The target is a cupin superfamily barrel domain protein from Negativicutes, possibly one domain of a longer chain.

Target sequence: MSVFPEIIRHIPQRDYGIEGLTVRVDHTSTGTVYFVSAEKEVHFPEHAHAEQWTIVVSGKCLLTMDGATRTYQQGDTYVIPGNKKHQITLCAGYAEVDYVDDPCDGEA

The binder is an antibody Fv, starting as: VH: EVQLVQSGAEVKKPGSSVKVSCKASGYTSKYYFMHWVRQAPGQGLEWIGEINAVDGEAKYNQKFKDRATLTVDKSTSTAYMELSSLRSEDTAVYYCARDRSYGFFKVIVVWGQGTLVTVSS VL: DIQMTQSPSSVSASVGDRVTITCKASQSIEGYLAWYQQKPGKSPKLLIYKFLGLASGVPSRFSDSGSGTDFTLTISSLQPEDFATYFCQQNYDSPYTFGGGTKVEIK

In silico complex, binder last:
Amino acid sequence: MSVFPEIIRHIPQRDYGIEGLTVRVDHTSTGTVYFVSAEKEVHFPEHAHAEQWTIVVSGKCLLTMDGATRTYQQGDTYVIPGNKKHQITLCAGYAEVDYVDDPCDGEA
Amino acid sequence: EVQLVQSGAEVKKPGSSVKVSCKASGYTSKYYFMHWVRQAPGQGLEWIGEINAVDGEAKYNQKFKDRATLTVDKSTSTAYMELSSLRSEDTAVYYCARDRSYGFFKVIVVWGQGTLVTVSS
Amino acid sequence: DIQMTQSPSSVSASVGDRVTITCKASQSIEGYLAWYQQKPGKSPKLLIYKFLGLASGVPSRFSDSGSGTDFTLTISSLQPEDFATYFCQQNYDSPYTFGGGTKVEIK
């Protein structure tokens, strides 16, 4: 059963070609909202973007930033400072909602 | 849309330094890395390094670590690459290039027009 | 450093031909690969990044495939404006190295 309700599941997906990863993207006038779920473990190499606030909806992730790795799980929130390099691993069964401080984040 | 305009061509003697500027226009985002890439005549592309536009932290290809210095001036939206102890093999077109975030990913999207640096005796 | 081996170094083809360019990484880069087009005297232009797809304004005759170490850029029906040099670049791990380039000549 999807963690996200039907009103979220109508938001168009962005297909990154990664098995088990579902990402839905909604641009607002002030920022970009991501709805992310992972059926399987997903590793993302180091990257950076505009400031991000995140709430973990289910499962857990491993965030590496400034040489330290922290685990975040359901109900946790965290902030990734703008343009700060970080690496994240999404454990199987993970879901999160992100707000990114750039209304055009991810536009081709 | 963003445009990157670089400083003009330079002719330098061996052993000297060059500083190339790269000014962004038509763009207001502060969340990017500026990359520097060079291309010797008839050759491929070589990544020199990148600089974080927010905090000024730079990362270099080890080949250039001791001679290259990347800086940014946020007040003028201008990035700089300085290369010291120049030799003839440093003759190349030097490009600045800006990345863009694409969710969990980033990629270089915008390139400056290039700056020819000629190192000759 | 991750070495990117690009082949062929050049290809001559006719308008309408299918052209395939390959890029091989010295270790897995998963899918962290971009393709650039460079015309003589001009700066490179992004064509495709695996996780972005086609860059804005790039025609659909360009496509990419591959993962891990072996990657391909395909031009399904070569046009006169596709005369250029093509480069791959990995952005999986620093330094973000480029392939040696493939010059496409139209006859």

The site combines nonpolar side chains, including Y16, I18, V36, F44 and P45, with polar ones such as N83, K85 and D105. Binder residues always carry a VH or VL label here, and unlabelled residues are the target's. Numbering is sequential along each chain. All structures and binding effects are computed, not measured. Each mutant is built on, and compared with, the best design so far: the incumbent.

## Mutant 1

What does F to V at VH position 104 do to the interaction?

Prediction: It loosens it. In CDR-H3, VH F104 rests against V36 and F44 on the target's strands. Valine touches F44, P45 and H47 in a shifted pose but loses V36, suggesting that it lacks the reach.

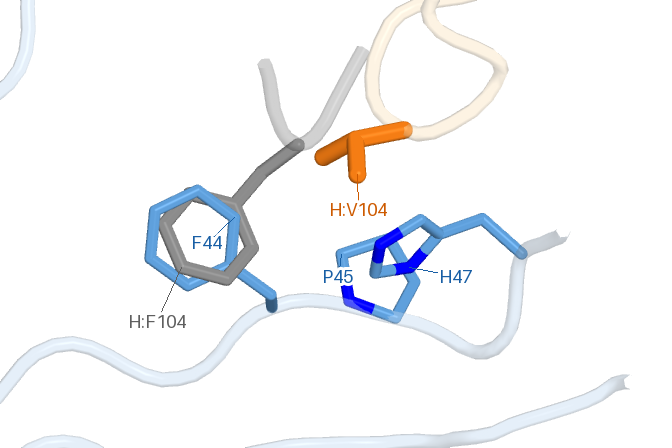
F to V at VH position 104, with the old binder overlaid on the new pose: old side chain gray, new orange, and target F44, P45 and H47 blue. These views use one predicted model apiece and draw its polar contacts as dashes; some don't hold up in repeat predictions, and the text doesn't count them.

## Mutant 2

How does Y to D at VH position 102 affect target engagement?

Prediction: Probably weaker engagement. The tyrosine lies against G106. Aspartate keeps that contact and adds a salt bridge to R14 and a hydrogen bond to Y16, while VH F105 loses F44. The new polar contacts may not repay the cost of stripping water from a charge.

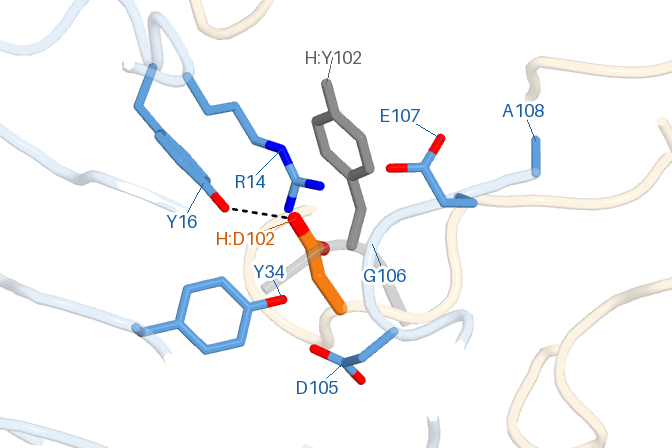
Y to D at VH position 102, with target R14, Y16, D105 and G106.

## Mutant 3

Which way does binding move with three VH edits: N to D at position 52, F to L at 104 and V to L at 107?

Prediction: Sharply downward. VH N52 normally hydrogen-bonds to both the backbone and side chain of N83, while VH V107 has no steady partner. No reliable pose emerges. Losing the amide donor or the VH F104 ring could each matter.

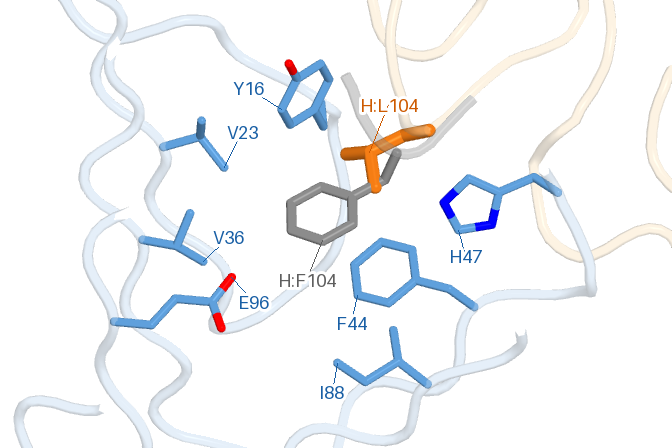
F to L at VH position 104, with target V36, F44 and H47.

## Mutant 4

Does S to R at VH position 101 hurt or help binding?

Prediction: It hurts badly. Serine nestles against H49 and hydrogen-bonds to D105 and, backbone to backbone, G106. Arginine may be too bulky here, though the mutant cannot be placed with confidence.

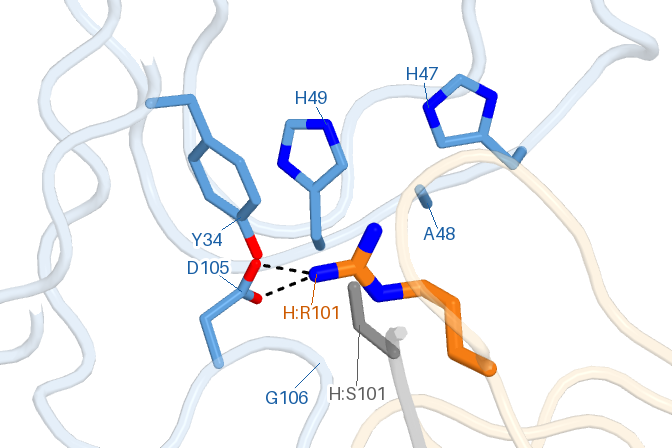
S to R at VH position 101, with target H49, D105 and G106.

## Mutant 5

Do Y to H at VH position 102 and F to Y at VH position 105 strengthen or weaken the complex?

Prediction: They weaken it greatly. Histidine preserves the G106 contact, while VH Y105 keeps Y16 but loses F44. The pose moves, and VH F33 leaves N83 and K85. The added hydroxyl may suit a nonpolar patch poorly, but either edit could be responsible.

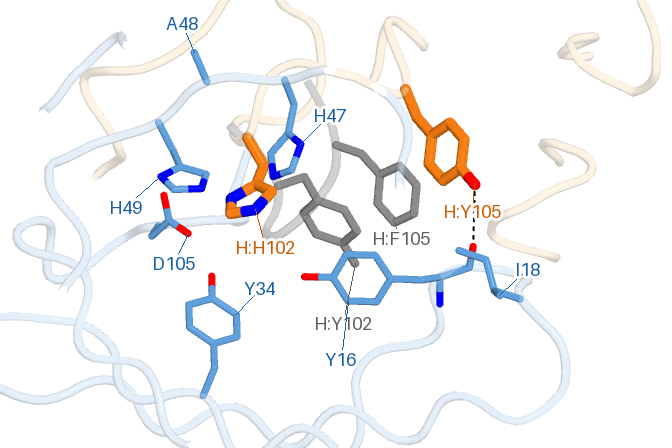
Y to H at VH position 102 and F to Y at VH position 105, with target Y16, I18 and H47.

## Mutant 6

Do Y to V at VH position 31 and G to Q at VH position 103 make a weaker binder?

Prediction: Yes, weaker. Valine retains tyrosine's contacts with A50, G82 and N83 but cannot hydrogen-bond to D101. Where glycine only grazed the target, glutamine meets F44 and makes a backbone hydrogen bond to H47. The binder shifts, and lost CDR-H1 contacts with A48 and N83 may outweigh those gains.

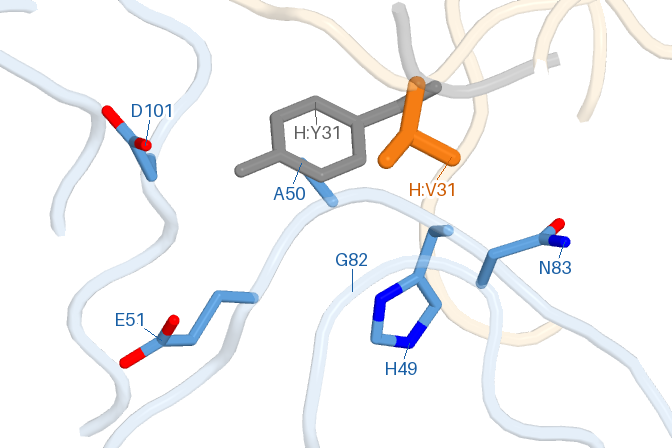
Y to V at VH position 31, with target A50, N83 and D101.

## Mutant 7

What happens to the interaction with F to L at VH position 104, V to I at VH position 109 and L to P at VL position 52?

Prediction: It loosens drastically. Of the original residues, only VH F104 steadily touches the target. Losing its ring is one suspect, and proline distorting CDR-L2 is another. The pose is too uncertain to decide.

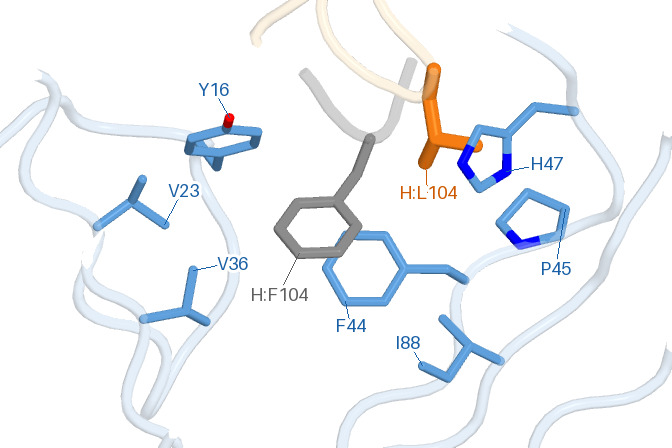
F to L at VH position 104, with target V36, F44 and P45.

## Mutant 8

What follows for engagement from three VH edits: S to G at position 29, E to Q at 50 and F to I at 104?

Prediction: Probably much weaker engagement. VH S29 merely brushes D102, but VH E50 forms a salt bridge with K85 that neutral glutamine cannot reproduce. The ring against V36 and F44 also goes. No dependable pose results, and the effects cannot be separated.

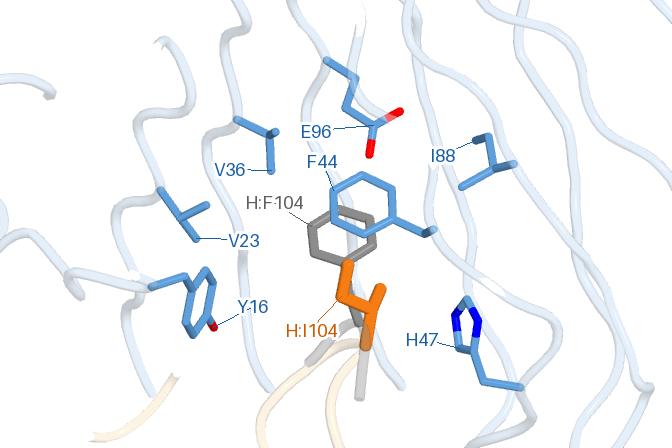
F to I at VH position 104, with target V36, F44 and I88.

## Mutant 9

In which direction does binding go with A to S at VH position 53, F to L at VH position 104 and P to I at VL position 95?

Prediction: Steeply downward. VH S53 turns a faint N83 contact into a hydrogen bond, and VL position 95 still has no steady partner. VH L104 keeps F44 and gains a backbone hydrogen bond to H47 but loses V36, while VH S101 loses its bond to D105. The missing ring is again a plausible contributor.

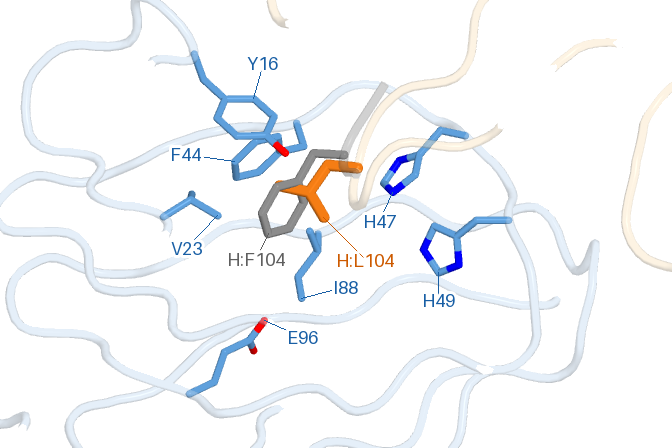
F to L at VH position 104, with target F44, H47 and H49.

## Mutant 10

Does Y to I at VL position 32 help or hurt?

Prediction: It hurts a great deal. This CDR-L1 tyrosine leans on P45, a contact isoleucine fails to hold. The pose changes and CDR-H1 contacts slip too, so the ring-on-proline pairing may help orient the Fv.

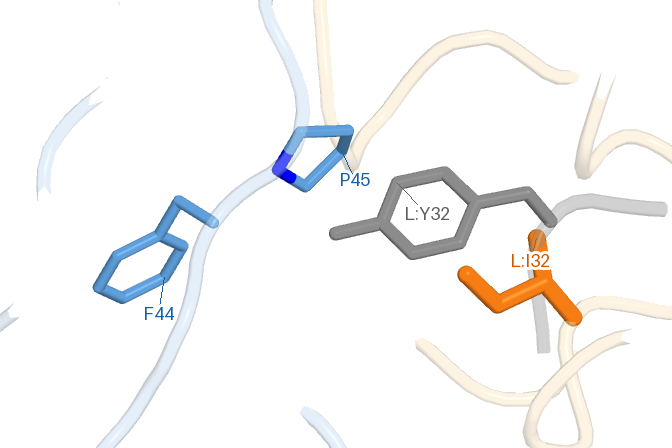
Y to I at VL position 32, with target F44 and P45.

## Mutant 11

Is the complex stronger or weaker with K to A at VH position 106, E to D at VL position 30 and D to N at VL position 93?

Prediction: Stronger, and all three edits enter the incumbent. None of these positions steadily contacts the target, before or after. Elsewhere, VH K59 trades an unfavorable neighbor, K85, for a salt bridge with E46, although VH S101 loses its backbone bond to G106. Better charge pairing may explain the gain, but no single edit can be credited.

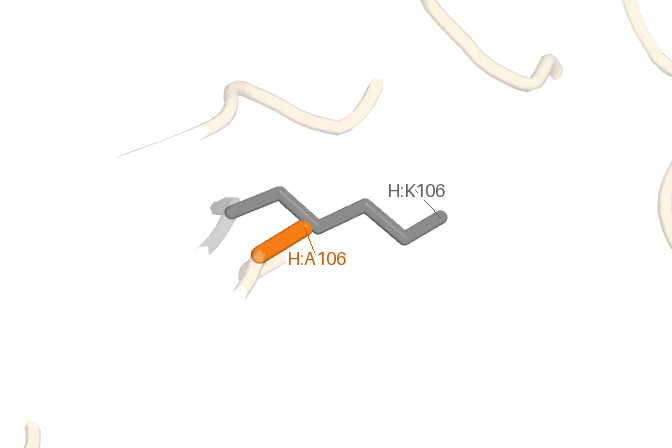
K to A at VH position 106, with no target residue near enough to draw.

## Mutant 12

Does N to D at VL position 91 make this a weaker binder?

Prediction: Stronger, in fact, and the edit is kept. Neither side chain makes lasting target contact from this CDR-L3 position. VH F104 gains I88 and VL L52 gains Y16, suggesting an indirect effect whose cause the contacts do not reveal.

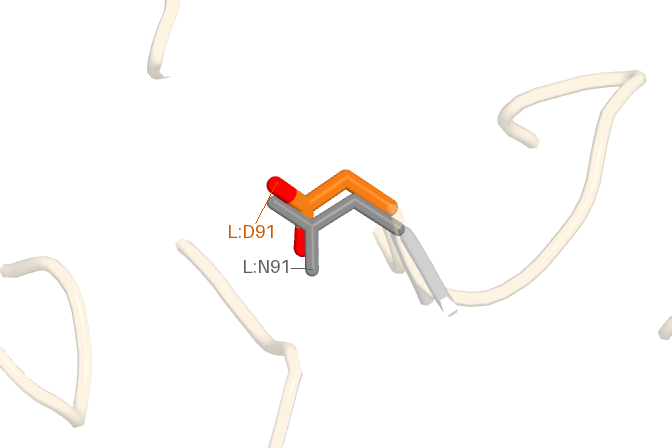
N to D at VL position 91, with no target residue close enough to show.

## Mutant 13

What do Y to L at VH position 31 and G to Y at VH position 103 do to the interaction?

Prediction: They tighten it, and both join the incumbent. Leucine keeps A50 and N83 while giving up G82. Where glycine made only glancing contact, VH Y103 sits against Y34, V36 and D98, hydrogen-bonds to E96 and D98, and makes backbone hydrogen bonds to H49 and D105. VH F104 also gains Y16 and I18.

Tyrosine seems well matched to these strands, offering a ring to the nonpolar residues and a hydroxyl to the acids. It is the likelier contributor, though neither edit is tested alone.

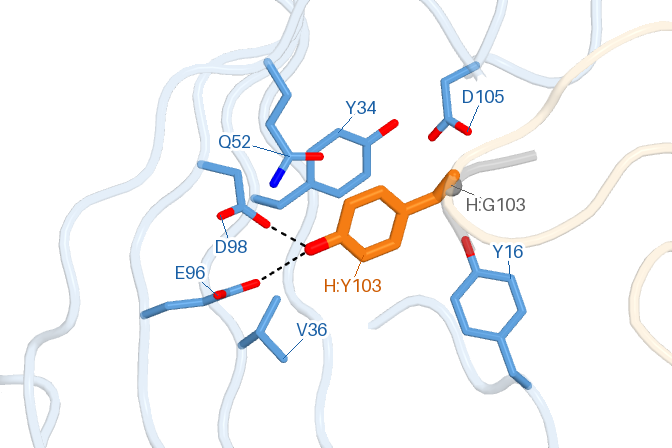
G to Y at VH position 103, with target Y34, V36, E96 and D98.

## Mutant 14

What does Y to V at VL position 32 mean for engagement?

Prediction: Probably weaker engagement. Valine still touches P45, but the pose shifts, separating VH S101 from A48 and H49. As with isoleucine, a branched aliphatic side chain appears a poor substitute for a flat ring.

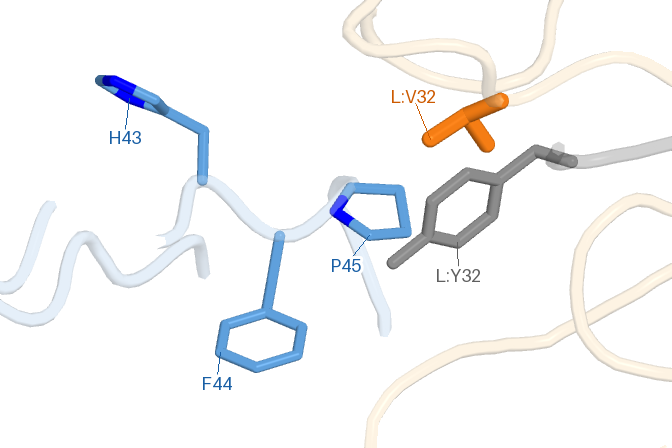
Y to V at VL position 32, with target H43, F44 and P45.

## Mutant 15

Does binding rise or fall with F to I at VH position 105 and F to N at VL position 51?

Prediction: It falls a long way. Both positions still touch Y16, but VL N51 loses I18 and VL Y92 leaves P45. Removing two rings probably thins the hydrophobic cover over this patch, with each edit's share unknown.

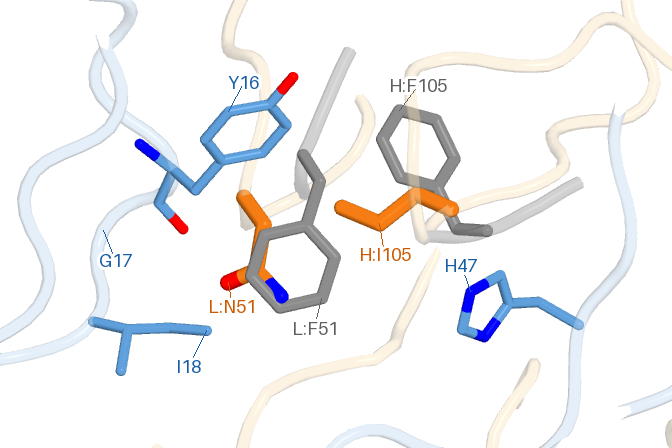
F to I at VH position 105 and F to N at VL position 51, with target Y16 and I18.

## Mutant 16

Do F to V at VH position 33 and S to E at VH position 101 hurt or help?

Prediction: They hurt severely. VH F33 spans A48, N83 and K85, whereas valine only skims K85. Glutamate keeps H49 but loses serine's hydrogen bond to A48 and brings negative charge near D105. In the altered pose, VH Y103 loses V36 and E96. Lost packing and repulsion may both contribute.

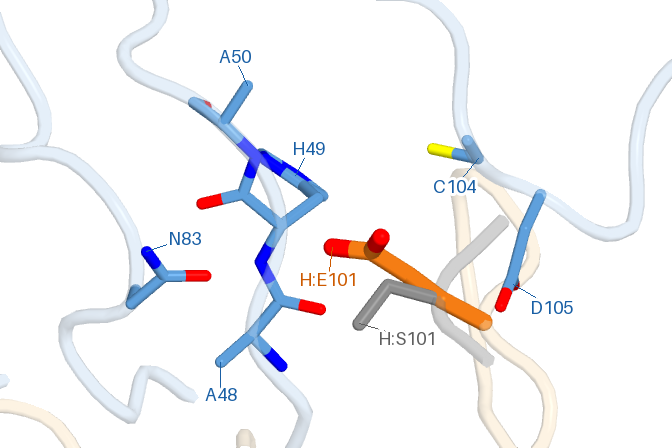
S to E at VH position 101, with target A48, H49, C104 and D105.

## What this target wants

The best design is mutant 13, which also carries the edits of mutants 11 and 12. It is predicted to bind far better than the start, with a confidently modelled interface.

Final sequence: VH: EVQLVQSGAEVKKPGSSVKVSCKASGYTSKLYFMHWVRQAPGQGLEWIGEINAVDGEAKYNQKFKDRATLTVDKSTSTAYMELSSLRSEDTAVYYCARDRSYYFFAVIVVWGQGTLVTVSS VL: DIQMTQSPSSVSASVGDRVTITCKASQSIDGYLAWYQQKPGKSPKLLIYKFLGLASGVPSRFSDSGSGTDFTLTISSLQPEDFATYFCQQDYNSPYTFGGGTKVEIK

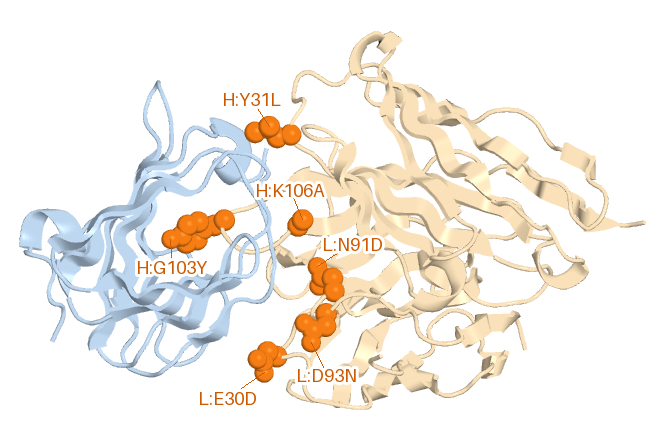
The final complex, with the target pale blue, the binder pale orange and side chains that differ from the start as orange spheres.

The predictions favor an aromatic CDR-H3: VH Y102 beside E107, VH Y103 reaching Y34, V36, E96 and D98, VH F104 against Y16, I18, F44 and H47, and VH F105 on Y16. More rings flank it, with VL F51 over Y16 and I18, VL Y32 and VL Y92 on P45, and VH F33 across A48, N83 and K85.

Around these, they favor matched polar partners: an amide at VH position 52 for N83, an acid at VH position 50 for K85, a lysine at VH position 59 for E46 and a small serine at VH position 101.

They disfavor aliphatic replacements for VH F104 or VL Y32, long charged side chains at VH position 101 and aspartate at VH position 102. Positions without direct contacts also deserve attention, since edits there can improve predicted binding.